Mutating an antibody Fv against D-dopachrome decarboxylase

The binder covers a helix and the loop that follows it on D-dopachrome decarboxylase from Neoheterodontei, a surface that mixes charged, aromatic and small side chains.

Target sequence: MPLCFIYTNLKSECFGEDFEENFISCLADTLSKPKDRITVILNAGSRMTYAGEKQDGVLCQIHSIGVFDQERNPDYFHKLCSWLSAETKLEPSRITLQFIDLPAHMVKKGL

Starting antibody Fv: VH: EVQLVESGGGLVQPGGSLRLSCAASGFKFSLYEMHWVRQAPGKGLEWVAGIRLFLNKTYYADSVKGRFTISADTSKNTAYLQMNSLRAEDTAVYYCARYDFASPTESAYWGQGTLVTVSS VL: DIQMTQSPSSLSASVGDRVTITCRASQDIRSRLAWYQQKPGKAPKLLISWADRLQSGVPSRFSGSGSGTDFTLTISSLQPEDFATYYCQQDYSYPWTFGQGTKVEIK

A model of the two together, with the target as the first chain:
């Protein structure tokens, strides 16, 4: 069950109405997970200092079961960074991706 | 090593069709954007079409919208440009290019181009 | 559409000269600007992306600057292999657009 948190000081107006739905599609393809198992939460307009500076930035945290490892992560970073850079118009150096691997017993969707 | 090889150019009559191919190697095709850019003889560069492979979204210049279709086959690492209802003003060298916003110092690679001539 | 206007359309220079080419966007494109070099019969070669990011393998005599609407490509000491046509290009929004080109010729 992938869960994605996006924190940014970019304002909500910088993101199209379909941003979350489009990013879910990107994540589903990237992680090989069903779309209906993915949640994206966009926290736009956050008060933040990025890398010690008051410049625009994006922090994207992705929690998922059994997809993150040293061999696969570089391709994930590349694809997701390219996607976010294209959508936010920020240089890649302004985008941070964090991957959090979860044991299966630590995550459950209610019935 | 990144390589892009265009093919499928040639001479065609107005109203005809051609399909251009861009065979890619040296990178994982699905992670990138693929674009077509053309240059009429003695003229500047004109962007024609693009595909964001990671989003399966396509984009077109107004001059070709409705006549040209960009597509890709990720199993063959190949992008295509289907050109229908060709006109004399479509005569150009057609380049394919790979764009990578995640690599600011290696953000674009271009093929060597294929010539399309539209004349009676 | 975003129109890209280069200046000058052509220039003549000698080896060792400092050459400056400008590019103006019809609206704010932040730093989403690239510079290309093209020699006759060859594909365009990317020199600069993100307005000022030198591409791998491109000589350090090339530099870019600017943001918003006004951008500059500088060649600090012109070399014989630098005689070519230069294009700016925005990738801020579709359709992507190029400037009309600047031809740099030997004096």
């Amino acid at each position: 069950m992938p869960l994605c948190f996006i924190y940014t000081n970019l304002k909500s107006e910088c993101f199209g109405e379909d941003f979350e739905e489009n990013f879910i599609s990107c994540l589903a393809d990237t992680l090989s997970k069903p779309k209906d198992r993915i949640t994206v939460i966009l926290n736009a307009g956050s008060r933040m200092t990025y890398a010690g500076e008051k410049q625009d930035g994006v922090l994207c945290q992705i929690h998922s079961i059994g997809v993150f490892d040293q061999e696969r992560n570089p391709d994930y970073f590349h694809k997701l960074c390219s996607w976010l850079s294209a959508e936010t118009k920020l240089e890649p150096s302004r985008i941070t991706l964090q991957f959090i691997d979860l044991p299966a017993h630590m995550v459950k969707k209610g019935l | 090593e990144v390589q892009l090889v265009e093919s499928g150019g040639g001479l065609v009559q107005p109203g005809g069709s051609l399909r251009l191919s861009c065979a890619a190697s040296g990178f994982k095709f699905s992670l990138y954007e693929m674009h077509w850019v053309r240059q009429a003889p003695g003229k500047g560069l004109e962007w024609v079409a693009g595909i964001r492979l990671f989003l399966n979204k396509t984009y077109y210049a107004d001059s070709v919208k409705g006549r040209f279709t960009i597509s890709a086959d990720t199993s063959k690492n190949t992008a295509y440009l289907q050109m229908n209802s060709l006109r004399a003003e479509d005569t150009a060298v057609y380049y394919c290019a790979r764009y990578d916003f995640a690599s600011p110092t290696e953000s674009a690679y271009w093929g060597q181009g294929t010539l399309v001539t539209v004349s009676s | 559409d975003i129109q890209m206007t280069q200046s000058p359309s052509s220039l003549s220079a000698s080896v060792g000269d400092r050459v400056t080419i400008t590019c103006r966007a019809s609206q704010d494109i932040r730093s989403r600007l690239a510079w290309y070099q093209q020699k006759p019969g060859k594909a365009p070669k990317l020199l600069i992306s993100w307005a000022d990011r030198l591409q791998s393998g491109v000589p350090s005599r090339f530099s870019g600057s600017g943001s918003g609407t006004d951008f500059t490509l500088t060649i600090s000491s012109l070399q014989p292999e630098d005689f070519a046509t230069y294009y700016c290009q925005q990738d801020y929004s579709y359709p992507w657009t190029f400037g009309q080109g600047t031809k740099v010729e030997i004096k």

All structures and binding outcomes here come from computation, not experiment. Binder residues are marked heavy or light, and all others belong to the target. Numbering runs sequentially along each chain, not by an antibody scheme. Each design is built on and compared with the reference, the best design so far, beginning with the starting Fv.

1. Is binding to the target preserved, improved or reduced following light Tyr92Leu? It is predicted to be reduced. In CDR-L3, light Tyr92 rests against target Lys89 and makes a backbone hydrogen bond to it. With leucine, the complex cannot be modelled reliably. Since leucine offers the same backbone, the loss may come from removing the flat ring beside the lysine's long side chain.

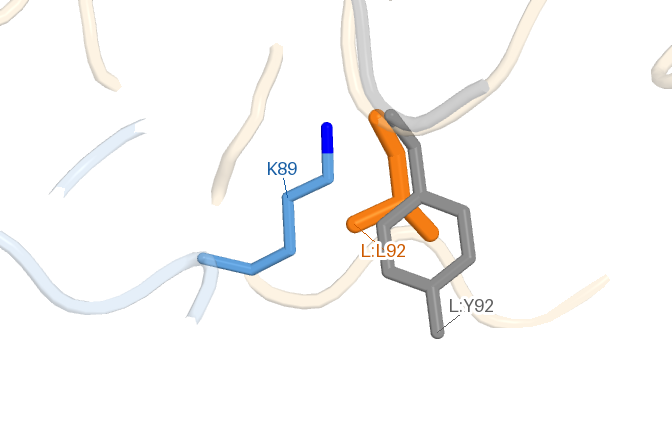
Light Tyr92Leu beside target Lys89, with the old side chain gray, the new one orange and the target blue. Only one of the repeated predictions is pictured each time, with dashes for its possible hydrogen bonds; only those that persist from model to model count as bonds in the text.

2. Does heavy Leu31Arg raise, lower or preserve binding? It lowers predicted binding. Heavy Leu31, in CDR-H1, lies against Asp75, His78 and Lys79 of the target helix, whereas the arginine variant finds no dependable placement. Arginine could in principle pair with Asp75, but its length and a positive charge near Lys79 may outweigh that.

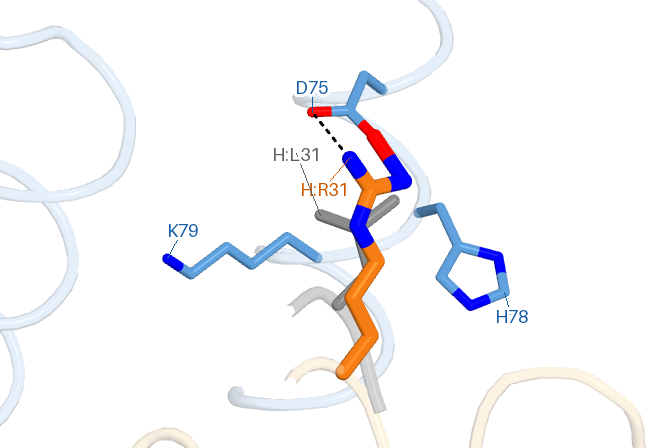
Heavy Leu31Arg with target Asp75, His78 and Lys79.

3. Could heavy Leu55Phe + light Tyr92His boost affinity for the target? No, the pair is expected to reduce it. Heavy Leu55, in CDR-H2, touches target Trp83, while light Tyr92 holds Lys89. The mutant's binding arrangement is uncertain, so its contacts cannot show whether the bulkier phenylalanine or the smaller histidine is responsible.

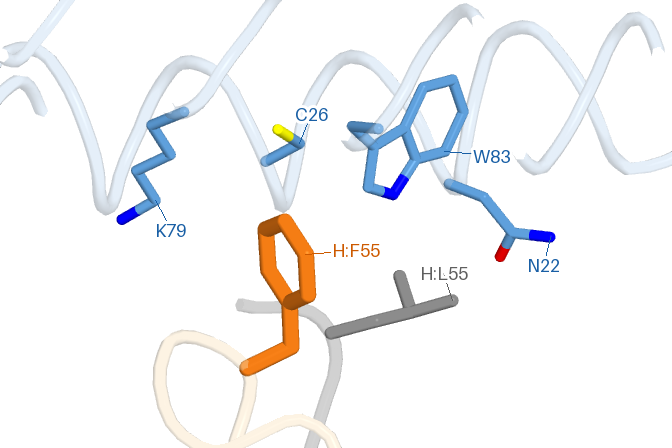
Heavy Leu55Phe with target Asn22, Cys26, Lys79 and Trp83.

4. Is heavy Asp100Leu likely to hurt the interaction? Yes, it is predicted to hurt it. Heavy Asp100, in CDR-H3, hydrogen-bonds to target His78. No trustworthy complex emerges with leucine, whose side chain cannot form that bond, suggesting that His78 favors a polar partner here. The starting Fv remains the reference.

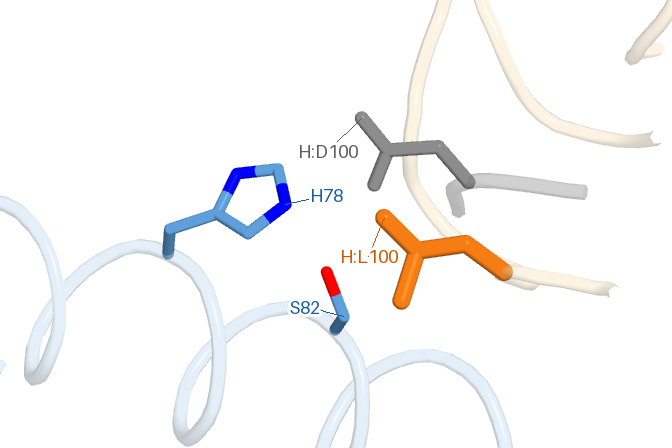
Heavy Asp100Leu with target His78 and Ser82.

5. Can light Arg53His be regarded as beneficial for engaging the target? Yes, it is computed to be beneficial. At this CDR-L2 position, a salt bridge with target Glu91 becomes a hydrogen bond. That exchange alone does not explain the gain, though the shorter histidine may give up less flexibility on binding. This design becomes the reference.

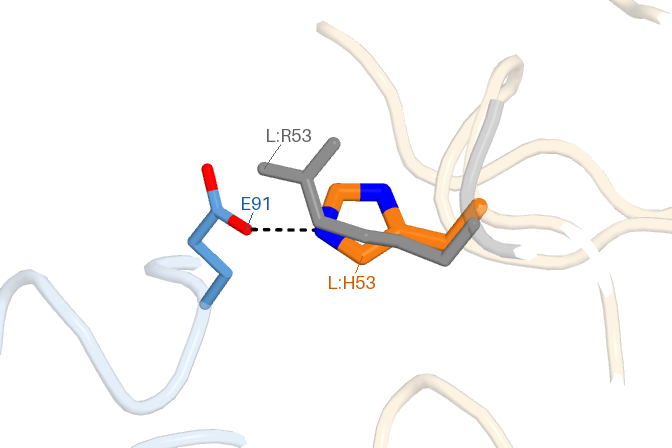
Light Arg53His with target Glu91.

6. Is binding preserved, improved or reduced following heavy Tyr32Asn + light His53Ser? Predicted binding is greatly reduced. In the reference, heavy Tyr32 of CDR-H1 leans on target His78 and light His53 bonds to Glu91. The mutant cannot be placed with confidence. Both replacements are shorter and may fail to reach their partners, but their effects cannot be separated.

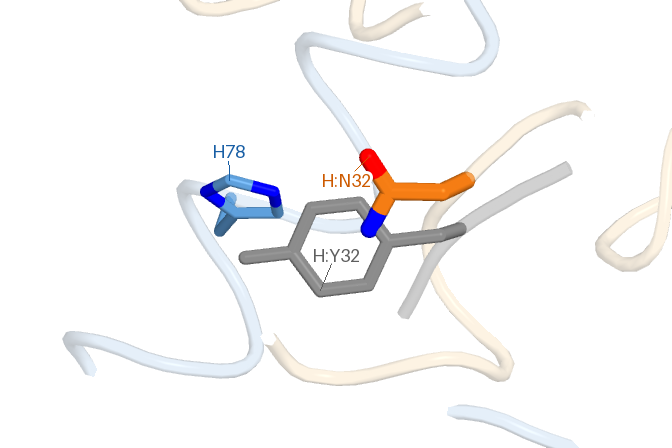
Heavy Tyr32Asn with target His78.

7. Does heavy Tyr32Phe raise, lower or preserve binding? It roughly preserves modelled binding. Phenylalanine meets target His78 as tyrosine does, which suggests that the ring makes the contact and the hydroxyl adds little. The reference keeps tyrosine.

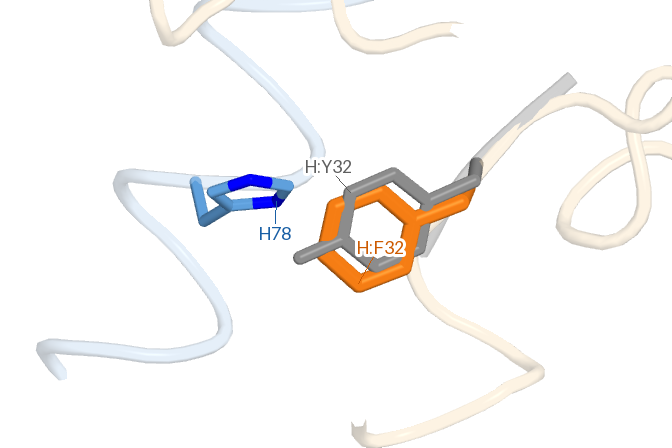
Heavy Tyr32Phe with target His78.

8. Could heavy Leu55Met boost affinity? Yes, it is expected to boost it. In the current reference, heavy Leu55 touches target Ser25, Cys26 and Trp83, and methionine retains Cys26 and Trp83. With no new partner gained, the benefit may lie in how a flexible, unbranched side chain fits this nonpolar patch. The mutation joins the reference.

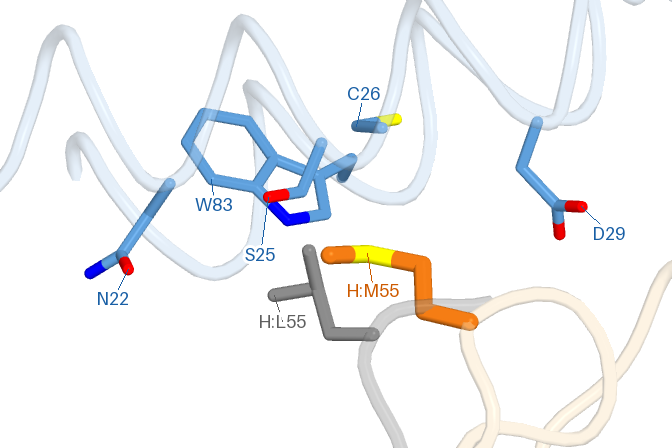
Heavy Leu55Met with target Ser25, Cys26, Trp83 and their neighbors.

9. Is light Arg32Trp likely to hurt the interaction? Yes, the computed interaction is weaker. Light Arg32, in CDR-L1, lies against target Lys89. Tryptophan keeps that contact and adds a hydrogen bond to the lysine's backbone, while heavy Phe54 gains Ser82 and Ala86. However, heavy Arg52 loses its salt bridge with Glu87, heavy Met55 leaves Cys26, and light Trp50 leaves Lys89. The large ring may shift the whole interface at a net cost.

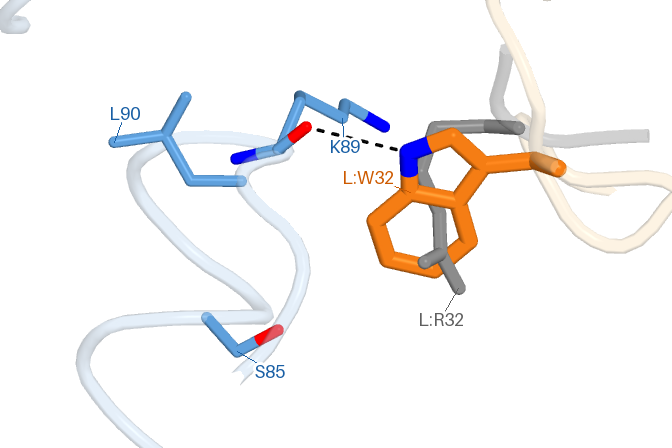
Light Arg32Trp with target Ser85, Lys89 and Leu90.

10. Can heavy Lys28Thr + light Arg32Trp be regarded as beneficial? No, the pair is predicted to be strongly detrimental. Heavy Lys28, in CDR-H1, sits against target Asp75 and forms a salt bridge with it, while threonine makes no lasting contact. The tryptophan engages Lys89 as before. The Glu87 salt bridge and Cys26 contact again disappear, and heavy Pro104 parts from Pro92. Because the tryptophan alone costs less in design 9, the extra damage probably reflects losing the charge pair at Asp75.

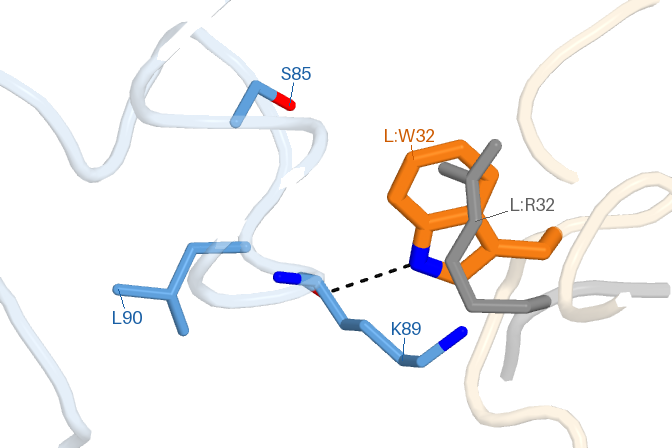
Light Arg32Trp in the double mutant, with target Ser85, Lys89 and Leu90.

11. Is binding preserved, improved or reduced following heavy Arg52Thr + heavy Phe54Ile? It is expected to be reduced. Both positions lie in CDR-H2. Threonine gives up the salt bridge with target Glu87 and finds no stable partner, while isoleucine touches Lys79 as phenylalanine does. Either the missing charge or the missing ring could account for the decline.

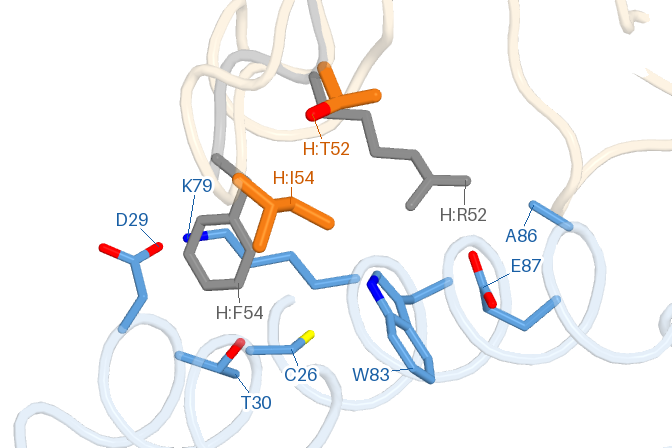
Heavy Arg52Thr + heavy Phe54Ile with target residues including Lys79, Trp83, Ala86 and Glu87.

12. Does heavy Phe101Leu + light Arg32Trp raise, lower or preserve binding? It raises predicted binding. In CDR-H3, leucine keeps phenylalanine's contacts with target Ser82 and Ala86, and the tryptophan again bonds to the Lys89 backbone. Heavy Phe54 gains Ser82 and Ala86, heavy Ala102 moves from Ser82 to Cys81, and the Glu87 salt bridge and Cys26 contact are lost. Only the leucine distinguishes this from design 9, so it earns the credit in this setting, perhaps by fitting more closely against the helix's small residues. Both mutations enter the reference.

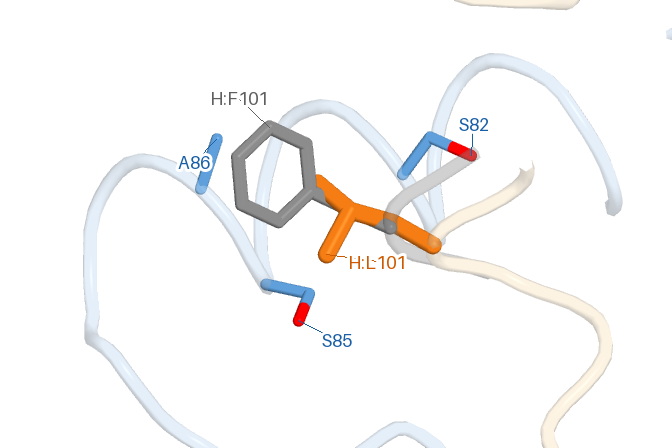
Heavy Phe101Leu with target Ser82, Ser85 and Ala86.

13. Could heavy Leu31Phe + heavy Phe54Met boost affinity? No, computed affinity falls sharply. In the reference, heavy Leu31 covers target Asp75, His78 and Lys79, and heavy Phe54 spans Lys79, Ser82, Trp83 and Ala86. The mutant yields no reliable bound structure. Crowding at the first position and loss of the ring at the second are both plausible causes.

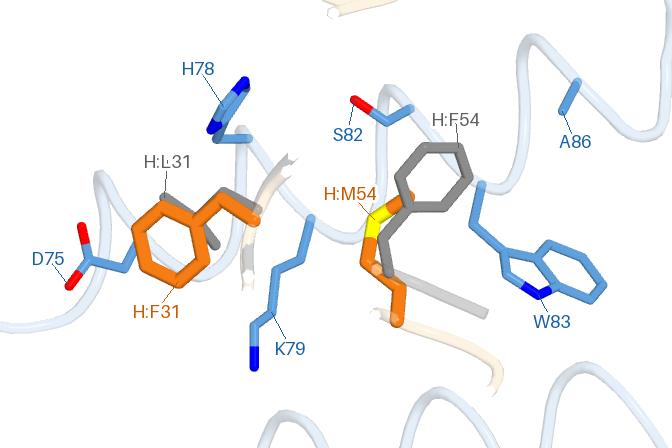
Heavy Leu31Phe + heavy Phe54Met with target Asp75, His78, Lys79, Ser82, Trp83 and Ala86.

14. Is light Ser31Asn likely to hurt the interaction? No, it is predicted to stay about the same. This CDR-L1 serine has no consistent partner, whereas asparagine hydrogen-bonds to target Glu91. Light Arg30 also reaches Lys89 and bonds to its backbone, and heavy Met55 gains Ala86. The added contacts bring no clear benefit, possibly because exposed hydrogen bonds merely replace bonds to water. The reference keeps serine.

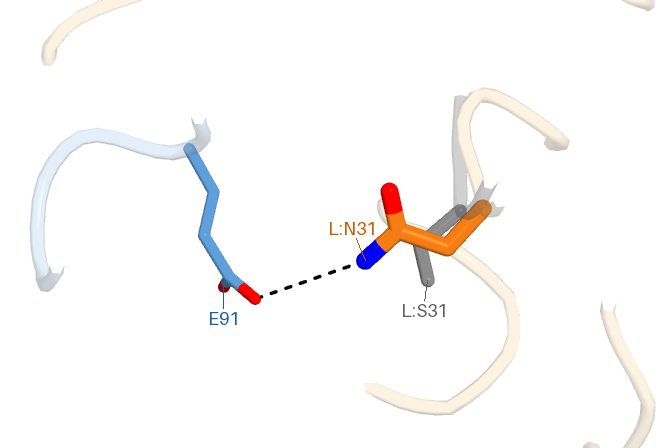
Light Ser31Asn with target Glu91.

15. Can heavy Leu31Phe + heavy Phe54Tyr be regarded as beneficial? No, the pair is modelled as detrimental. Both new side chains keep their predecessors' partners along the helix, but heavy Leu101 loses target Ser82 and heavy Ala102 loses His78. The added bulk may ease CDR-H3 away from the surface. Heavy Leu31Phe also appears in design 13, but is tested alone in neither, so it cannot take sole blame.

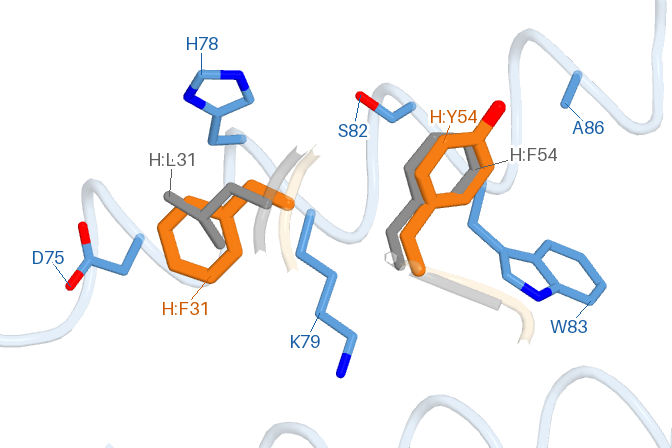
Heavy Leu31Phe + heavy Phe54Tyr with target Asp75, His78, Lys79, Ser82, Trp83 and Ala86.

16. Is binding preserved, improved or reduced following heavy Ser103Asn + light Trp32Arg? It is predicted to improve. In CDR-H3, heavy Ser103 only grazes target His78, and asparagine only brushes Pro92. Restoring light Arg32 gives up the tryptophan's hold on Lys89 without a lasting replacement. Elsewhere, heavy Met55 gains Ala86, heavy Leu101 gains Ser85, and light His53 regains its hydrogen bond to Glu91. The benefit seems to come from a resettling of the interface and cannot be assigned to either mutation. This design becomes the reference.

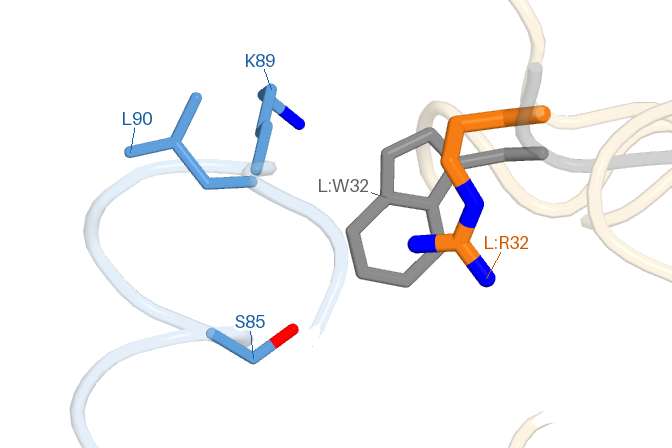
Light Trp32Arg with target Ser85, Lys89 and Leu90.

Design 16 is the best overall and is predicted to bind far better than the starting Fv. Its net changes are heavy Leu55Met + heavy Phe101Leu + heavy Ser103Asn + light Arg53His, and its interface is modelled with confidence.

Final antibody Fv: VH: EVQLVESGGGLVQPGGSLRLSCAASGFKFSLYEMHWVRQAPGKGLEWVAGIRLFMNKTYYADSVKGRFTISADTSKNTAYLQMNSLRAEDTAVYYCARYDLANPTESAYWGQGTLVTVSS VL: DIQMTQSPSSLSASVGDRVTITCRASQDIRSRLAWYQQKPGKAPKLLISWADHLQSGVPSRFSGSGSGTDFTLTISSLQPEDFATYYCQQDYSYPWTFGQGTKVEIK

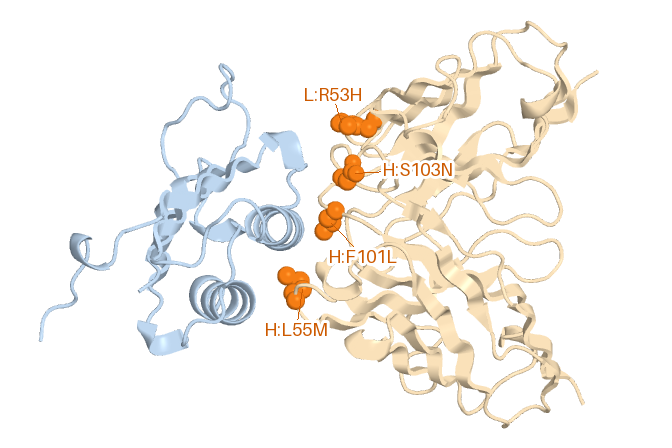
The final complex, with the target pale blue, the binder pale orange and the side chains that differ from the start as orange spheres.

Along the target helix, the predictions favor polar anchors beside closely fitted nonpolar side chains. The anchors are positively charged heavy Lys28 at Asp75 and hydrogen-bonding heavy Asp100 at His78. Heavy Leu31 and a ring at heavy position 32, either tyrosine or phenylalanine, also rest on His78. Farther along, heavy Phe54, flexible heavy Met55, medium-sized heavy Leu101 and small heavy Ala102 cover the face that includes Cys81, Ser82, Trp83 and Ala86.

Around the following loop, they favor aromatic light Tyr92 at Lys89 and hydrogen-bonding light His53 at Glu91. Light Trp50 spans Leu90 to Pro92 and heavy Pro104 meets Pro92, although no design varies either.

The predictions argue against arginine at heavy position 31, removing the polar anchors, enlarging heavy positions 31 and 54 together, and shortening heavy position 32 and light position 53 together. The Glu87 salt bridge appears dispensable when the helix is otherwise well covered, and a new hydrogen bond is no promise of better predicted binding, since a mutation can shift contacts across the whole interface.